# Fitting a minibinder to a DUF2795 protein

The surface this binder covers is a loop and the helix that follows it, where acidic side chains lie beside a proline, a tyrosine and exposed leucines. It belongs to a DUF2795 domain-containing protein from Actinomycetota. The binder, 81 residues long, meets it with its second and third helices.

Target sequence: MPSSHPLPGLQQLLDEVYVSDERVSRDEIVRRATAADLPAVTLSRLDALPEGEYAYDEVLESVELLGDEDD

Starting binder: SPEAERLKRRIRELLAEMAAILEEIAAGGATPERVARFRRAHGEHHELVTELYRIEDGPESREFFREGMKHWVRFRELRRQ

Folding the sequences together gives this model.
Amino acid sequence: MPSSHPLPGLQQLLDEVYVSDERVSRDEIVRRATAADLPAVTLSRLDALPEGEYAYDEVLESVELLGDEDD
Amino acid sequence: SPEAERLKRRIRELLAEMAAILEEIAAGGATPERVARFRRAHGEHHELVTELYRIEDGPESREFFREGMKHWVRFRELRRQ
């Protein structure tokens, strides 16, 4: 997977979001990312998540699929 | 476990349902009815995969999650047309 580009600020945000909760709603993740002024590319990718509750690794996997599958 | 197998069966049904709705959309457009049916099926799929994780978190459960996301990506693509 040598050519992937990590989304700026995403991992740091998720580390803070998932301190006390195992699963967090898509809307709460987007709200926290907006409040943290994350770059537009990261906010746009998170905004594309379908409704639902997500674990940390599910968010990472989903944003990867949303980026890759737009080919 | 019997509960896990029941969830997997329902999850597979929902994945097939989403695929069929996507074919309807590709052939005849994203009518409001088709969009609503897809969103409903996708939402239920996500909930059941979440429940399955609590019983059996493994490669099959993770693949179900990825398949649901791939359907979501295709849904978004078809709606942009």

Binder helix 2 lies mainly against target R23 and the target loop from P50 to Y54, while helix 3 follows the target helix from D57 to E69. Every structure and every effect on binding described here comes from computation, and none has been measured. Each step is made on the current lead, the best design so far, and compared with it. Residues belong to the binder unless marked as the target's.

## Step 1: K70Q and R76D

Q: On helix 3, K70 grazes target L65 and R76 rests against target A48. What happens when they become glutamine and aspartate?

A: The variant scores far below the starting design, which remains the lead. Neither new residue keeps a steady contact. Removing positive charges and adding a negative one probably suits this acidic surface poorly.

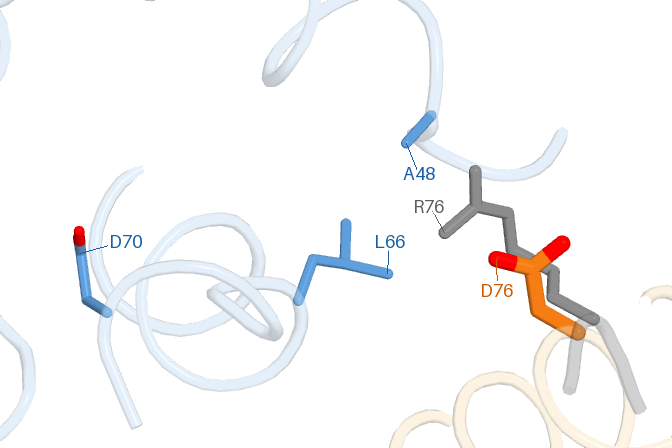
R76D near target A48, L66 and D70, with the old side chain gray, the new one orange and target residues blue. Dashes in these pictures mark polar contacts in a single prediction; a bond that most other predictions lack is treated as absent in the text.

## Step 2: F65L, R66L and R76K

Q: F65 lies against target Y54 and E58, R66 forms a salt bridge with target E61 and touches target L65, and R76 meets target A48. Can two leucines and a lysine do these jobs?

A: By the model, this design is far less likely to bind, and it is dropped. It has no reliable placement on the target, so new contacts cannot be read. Losing the aromatic ring and the salt bridge together is a plausible cause.

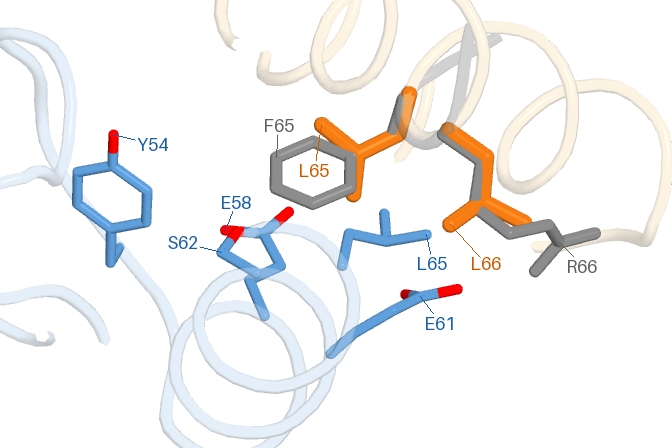
F65L and R66L, overlaid on the earlier design's pose, with target Y54, E58, E61 and L65.

## Step 3: R62Y and R66P

Q: R62 and R66 pair with target D57 and E61, respectively. What follows from tyrosine at 62 and proline at 66?

A: The pair is predicted to destabilize the complex greatly, so the lead stands. The model cannot settle on a pose. Both charges are gone, and proline, lacking a backbone amide hydrogen, may also distort helix 3.

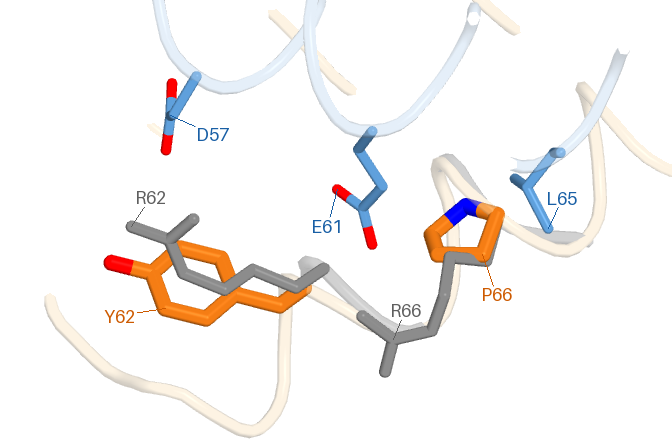
R66P and R62Y, overlaid on the earlier design's pose, with target D57, E61 and L65.

## Step 4: E33D, H45Q and E77Q

Q: E33 and H45 on helix 2 and E77 on helix 3 have no lasting contact with the target. Do aspartate at 33 and glutamines at 45 and 77 make a difference?

A: The variant is superior by the score and becomes the current lead, carrying all three substitutions forward. Q77 now rests on target E69, and V73 also reaches target L65. Neutralizing position 77 may relieve repulsion from that glutamate, though no substitution is tested alone.

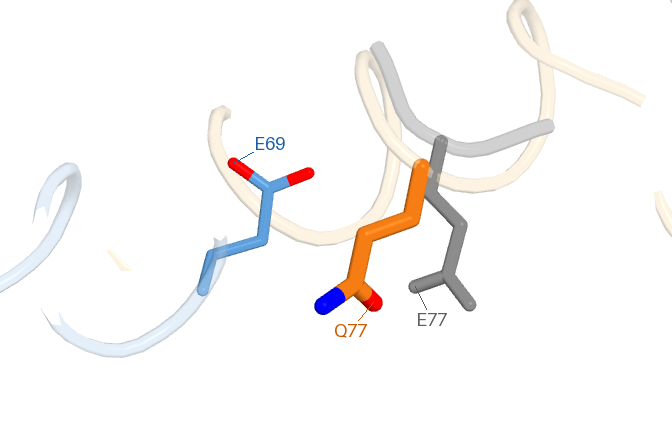
E77Q beside target E69.

## Step 5: R62I, R66Q and V73I

Q: In this lead, R62 only brushes target D57, R66 pairs with target E61, and V73 sits among target L65, L66 and E69. How do isoleucines at 62 and 73 and glutamine at 66 fare?

A: They score about level with the lead and are not adopted. I62 has no steady partner and Q77 leaves target E69, but Q66 hydrogen-bonds to target E61 and I73 keeps the valine's contacts. In this combination, neither arginine appears essential.

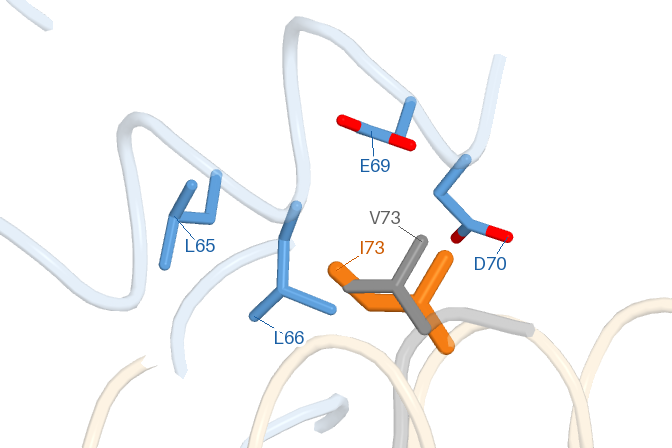
V73I with target L65, L66, E69 and D70.

## Step 6: H46P and T50S

Q: On helix 2, H46 lies against target G52 and Y54 and hydrogen-bonds to the backbone of target E53. T50 touches and hydrogen-bonds to target R23. What do proline and serine do here?

A: The design is predicted to bind far worse and is set aside. P46 merely grazes target E51, and S50 target E53. Elsewhere, Y53 meets target R23, R62 comes near that same positive charge, and R76 reaches target L66. The hold on the loop is probably lost, and proline may bend the helix.

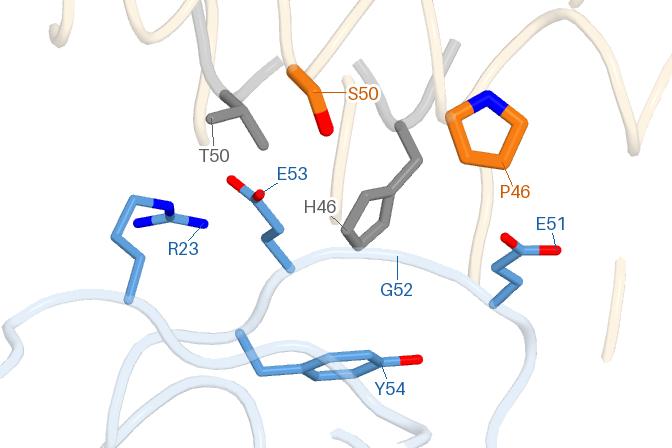
H46P and T50S with target R23 and E51 through Y54.

## Step 7: T50Y and W72Y

Q: T50 hydrogen-bonds to target R23, while W72 on helix 3 covers target P50 and hydrogen-bonds to the backbone of target A48. Can tyrosine serve at both positions?

A: The result is far inferior by the score, and the lead holds. Y50 still touches target R23 and Y72 target P50, but the hydrogen bonds disappear. Packing alone seems insufficient, although the cost cannot be assigned to either site.

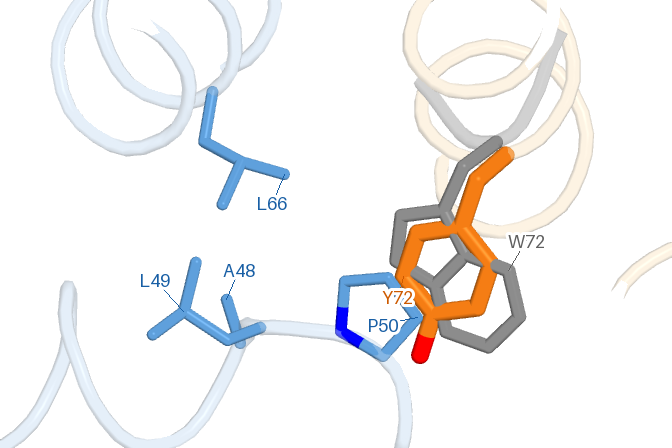
W72Y with target A48, L49, P50 and L66.

## Step 8: R76G and Q77N

Q: R76 touches target A48 and forms a salt bridge with target E69, on which Q77 also rests. What if they become glycine and asparagine?

A: This variant scores below the lead and is not kept. G76 makes no steady contact, and N77 hardly reaches target E69. Side-chain reach probably matters here, and glycine may also loosen the helix.

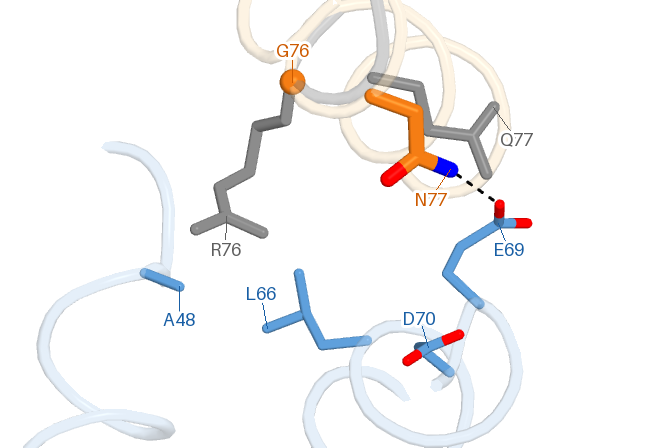
R76G and Q77N with target A48, L66, E69 and D70.

## Step 9: F65M, R66E and Q77H

Q: F65 contacts target Y54 and E58, R66 pairs with target E61, and Q77 meets target E69. What comes of methionine, glutamate and histidine in their places?

A: Together they are predicted to destabilize the complex severely, leaving the lead unchanged. M65 keeps the ring's partners, H77 only skims target E69, and R54 gains a salt bridge to target E53. E66 now sits close to target E61, making repulsion a likely contributor.

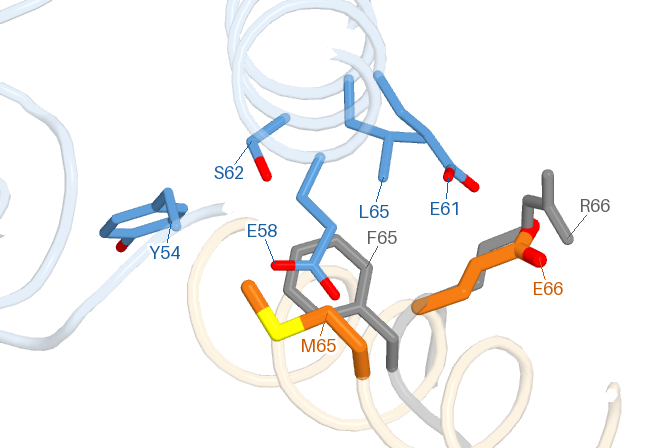
F65M and R66E with target Y54, E58, E61 and L65.

## Step 10: V73L, R76K and R80H

Q: V73 contacts target L65, L66 and E69. R76 touches target A48 and pairs with target E69, and R80 pairs with target E69 and D70. How do leucine, lysine and histidine compare?

A: The model rates this variant far less likely to bind, and it is discarded. L73 misses target L65, K76 keeps only target A48, H80 has no steady contact, and M69 comes off target L66. Thinner packing and lost salt bridges may both contribute.

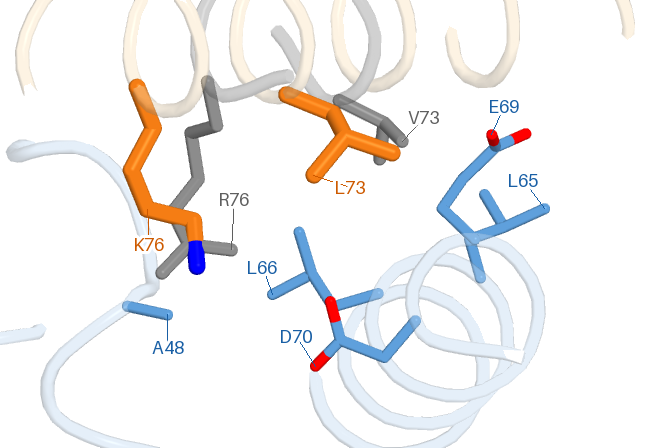
V73L and R76K with target A48, L65, L66 and E69.

## Step 11: Y53R and K70L

Q: Y53 on helix 2 touches and hydrogen-bonds to target E58, and K70 now lies against target L65. What do arginine at 53 and leucine at 70 bring?

A: The design is predicted to bind far better and becomes the current lead, with both substitutions kept. R53 forms salt bridges with target D57 and E58, while L70 rests on target L65. Charge pairing and a nonpolar match apparently outweigh the nearness of R53 to target R23 and the loss of the T50 hydrogen bond. Their separate shares are unknown.

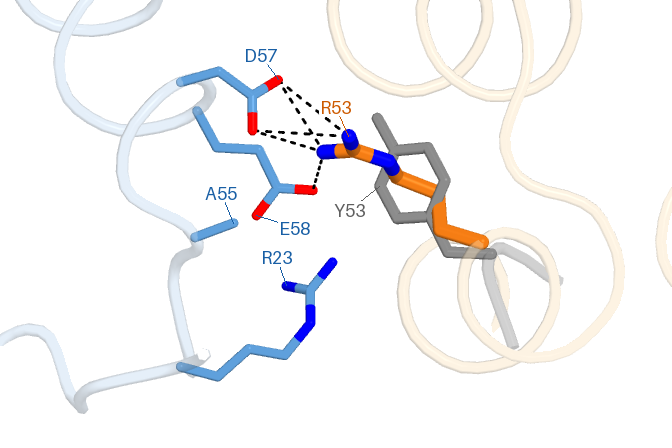
Y53R with target R23, A55, D57 and E58.

## Step 12: R66K and V73W

Q: R66 pairs with target E61 and touches target L65, and V73 meets target L65, L66 and E69. What happens with lysine at 66 and tryptophan at 73?

A: The variant is inferior by the score, so the lead stays. K66 loses target E61, W73 loses target L65, and Q77 leaves target E69, although T50 regains its hydrogen bond and R76 touches target A48. The large indole may fit poorly where valine sat.

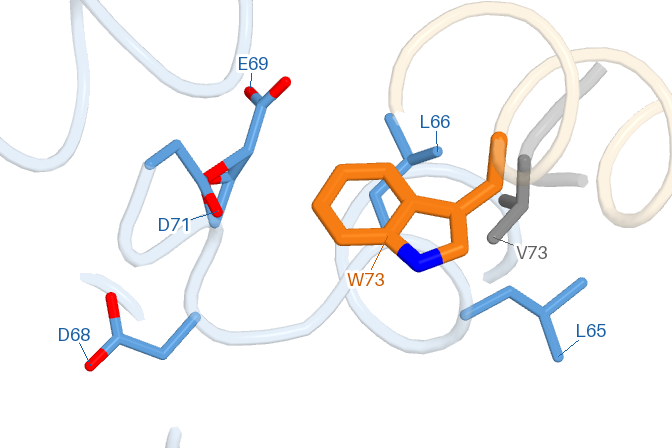
V73W with target L65, L66, D68 and E69.

## Step 13: R53Q, R66Q and Q77A

Q: R53 pairs with target D57 and E58, R66 with target E61, and Q77 touches target E69. How do two glutamines and an alanine perform?

A: They score below the lead and are dropped. Q53 and Q66 hydrogen-bond to target E58 and E61, respectively, and A77 scarcely meets target E69. L70 leaves target L65, while R76 gains a salt bridge to target D70. Since R66Q is tolerated in step 5, the lost charge at 53 is a reasonable suspect.

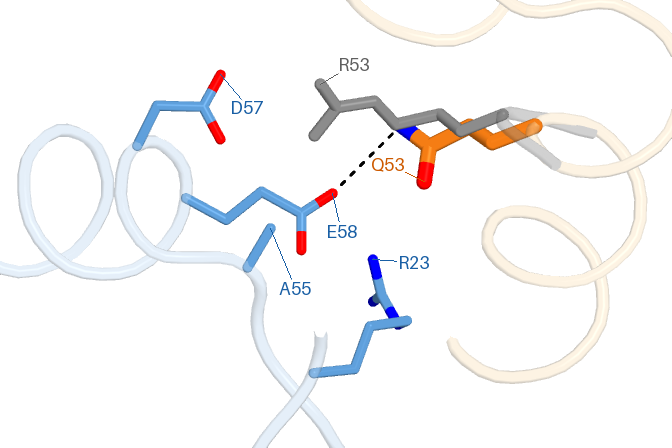
R53Q with target R23, A55, D57 and E58.

## Step 14: H42Q and H71L

Q: H42 on helix 2 leans on target P50, and H71 on helix 3 has no regular partner. What changes with glutamine and leucine?

A: Predicted binding is about the same, and the lead is retained. Q42 still meets target P50, L71 stays out of the interface, and R76 picks up target A48. Position 42 does not seem to need a ring.

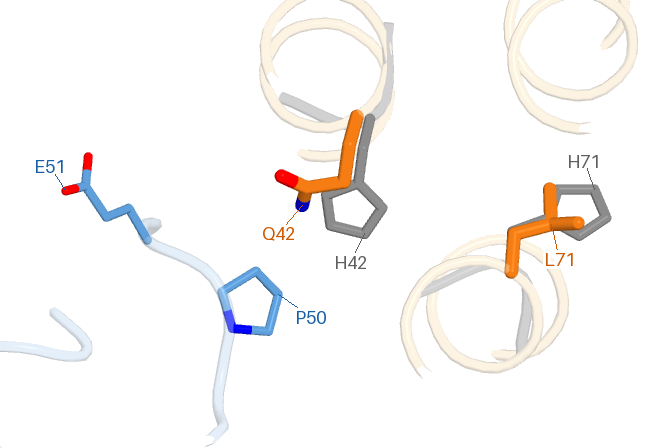
H42Q and H71L with target P50 and E51.

## Step 15: R53V, F65L and R76K

Q: R53 pairs with target D57 and E58, and F65 lies on target Y54 and E58. R76 now touches target L66 and pairs with target E69. What of valine, leucine and lysine?

A: The design scores far below the lead and goes no further. V53 has no steady contact, the new leucine misses target Y54, and K76 only brushes target A48. R66 and L70 lose target E61 and L65, respectively, though T50 recovers its hydrogen bond. The cost is probably spread across several sites.

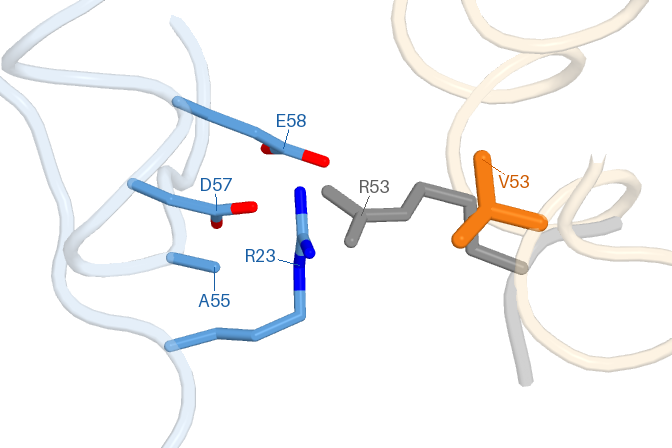
R53V with target R23, A55, D57 and E58.

## Step 16: R39L and R80A

Q: R39 on helix 2 makes no lasting contact, while R80, near the binder's end, pairs with target E69. What follows from leucine at 39 and alanine at 80?

A: By the model, binding is about equally likely, and the lead is unchanged. Neither new residue holds the target, but T50 hydrogen-bonds to target R23 and R76 meets target A48. The R80 salt bridge looks dispensable, which points toward positions 73 and 76 in step 10.

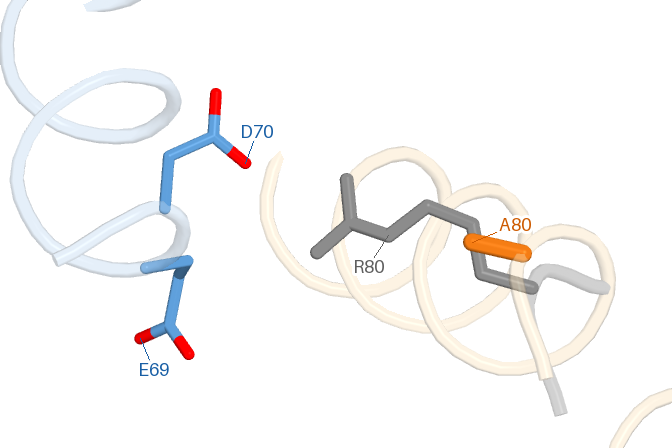
R80A with target E69 and D70.

## Step 17: R53Y and F65L

Q: R53 pairs with target D57 and E58, and F65 contacts target Y54 and E58. What if 53 returns to tyrosine while 65 becomes leucine?

A: The variant is predicted to bind far worse and is not adopted. Y53 finds no steady partner, and the leucine again misses target Y54. R66 no longer packs against target E61, nor L70 against target L65, while the T50 hydrogen bond returns. Both the charge at 53 and the reach of phenylalanine may matter.

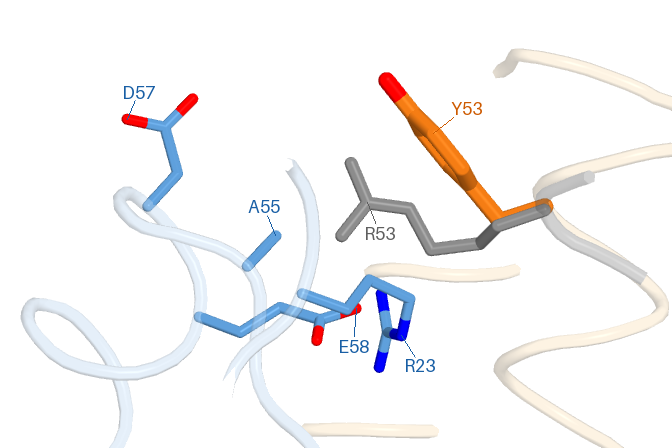
R53Y with target R23, A55, D57 and E58.

## Step 18: T50H and L70A

Q: T50 rests against target R23, and L70 against target L65. How do histidine and alanine fare there?

A: They are predicted to destabilize the complex, so the lead stands. H50 adds a hydrogen bond to target R23, but A70 no longer holds target L65. Lost nonpolar packing is the likelier explanation, though histidine may carry its own cost.

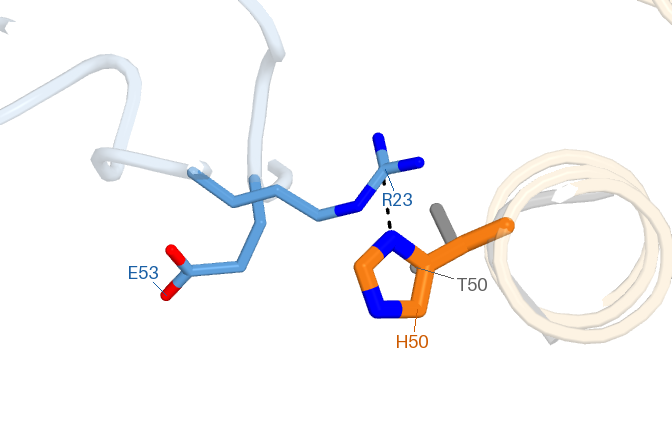
T50H with target R23 and E53.

## Step 19: R53V and V73H

Q: R53 pairs with target D57 and E58, and V73 sits against target L65, L66 and E69. What do valine at 53 and histidine at 73 give?

A: The design scores below the lead and is dropped. V53 lacks a steady contact, and H73 misses target L65. Gains between T50 and target R23, R62 and target D57, and R76 and target A48 apparently do not compensate.

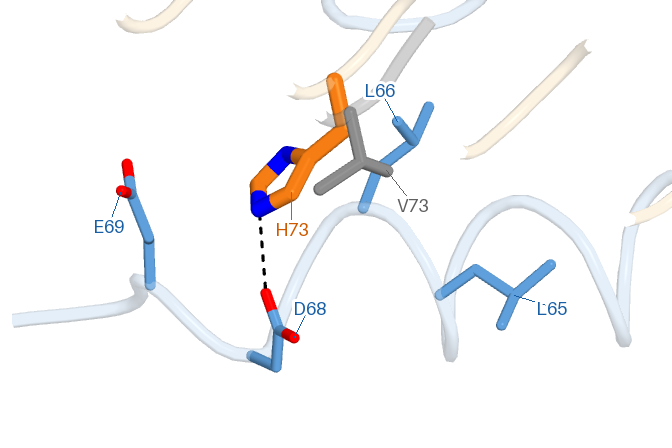
V73H with target L65, L66, D68 and E69.

## The resulting design

The best design is the lead from step 11, carrying E33D, H45Q, Y53R, K70L and E77Q. It scores far above the start, and its interface is predicted with confidence.

Final binder: SPEAERLKRRIRELLAEMAAILEEIAAGGATPDRVARFRRAHGEQHELVTELRRIEDGPESREFFREGMLHWVRFRQLRRQ

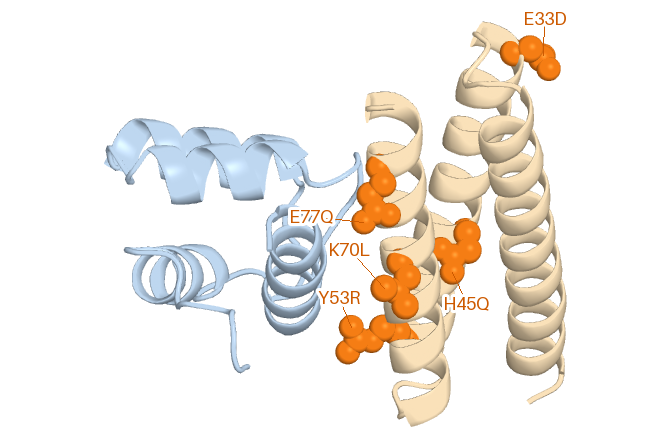
The whole final complex, with the target pale blue, the binder pale orange and side chains that differ from the start as orange spheres.

## What this target wants from a binder

Because substitutions come in groups, preferences at single positions are inferences. Along the target's acidic helix, the predictions favor arginine at 53 facing target D57 and E58, and arginine at 76 with glutamine at 77 facing target E69. Position 66 suits a hydrogen-bond donor that reaches target E61, either arginine or possibly glutamine.

They also favor a nonpolar center: F65 on target Y54, M69 between target P50 and L66, L70 on target L65, and a β-branched valine or isoleucine at 73 spanning target L65 and L66. Around the loop, they favor keeping H46 and W72, which combine packing with hydrogen bonds to the target backbone, and T50 beside target R23.

Positions 39, 42, 62, 71 and 80 appear tolerant of the right replacement. The predictions disfavor acidic residues at 66 or 76, proline or glycine within the contacting helices, leucine at 65, lysine in place of R66 or R76, and side chains at 73 that lose touch with target L65.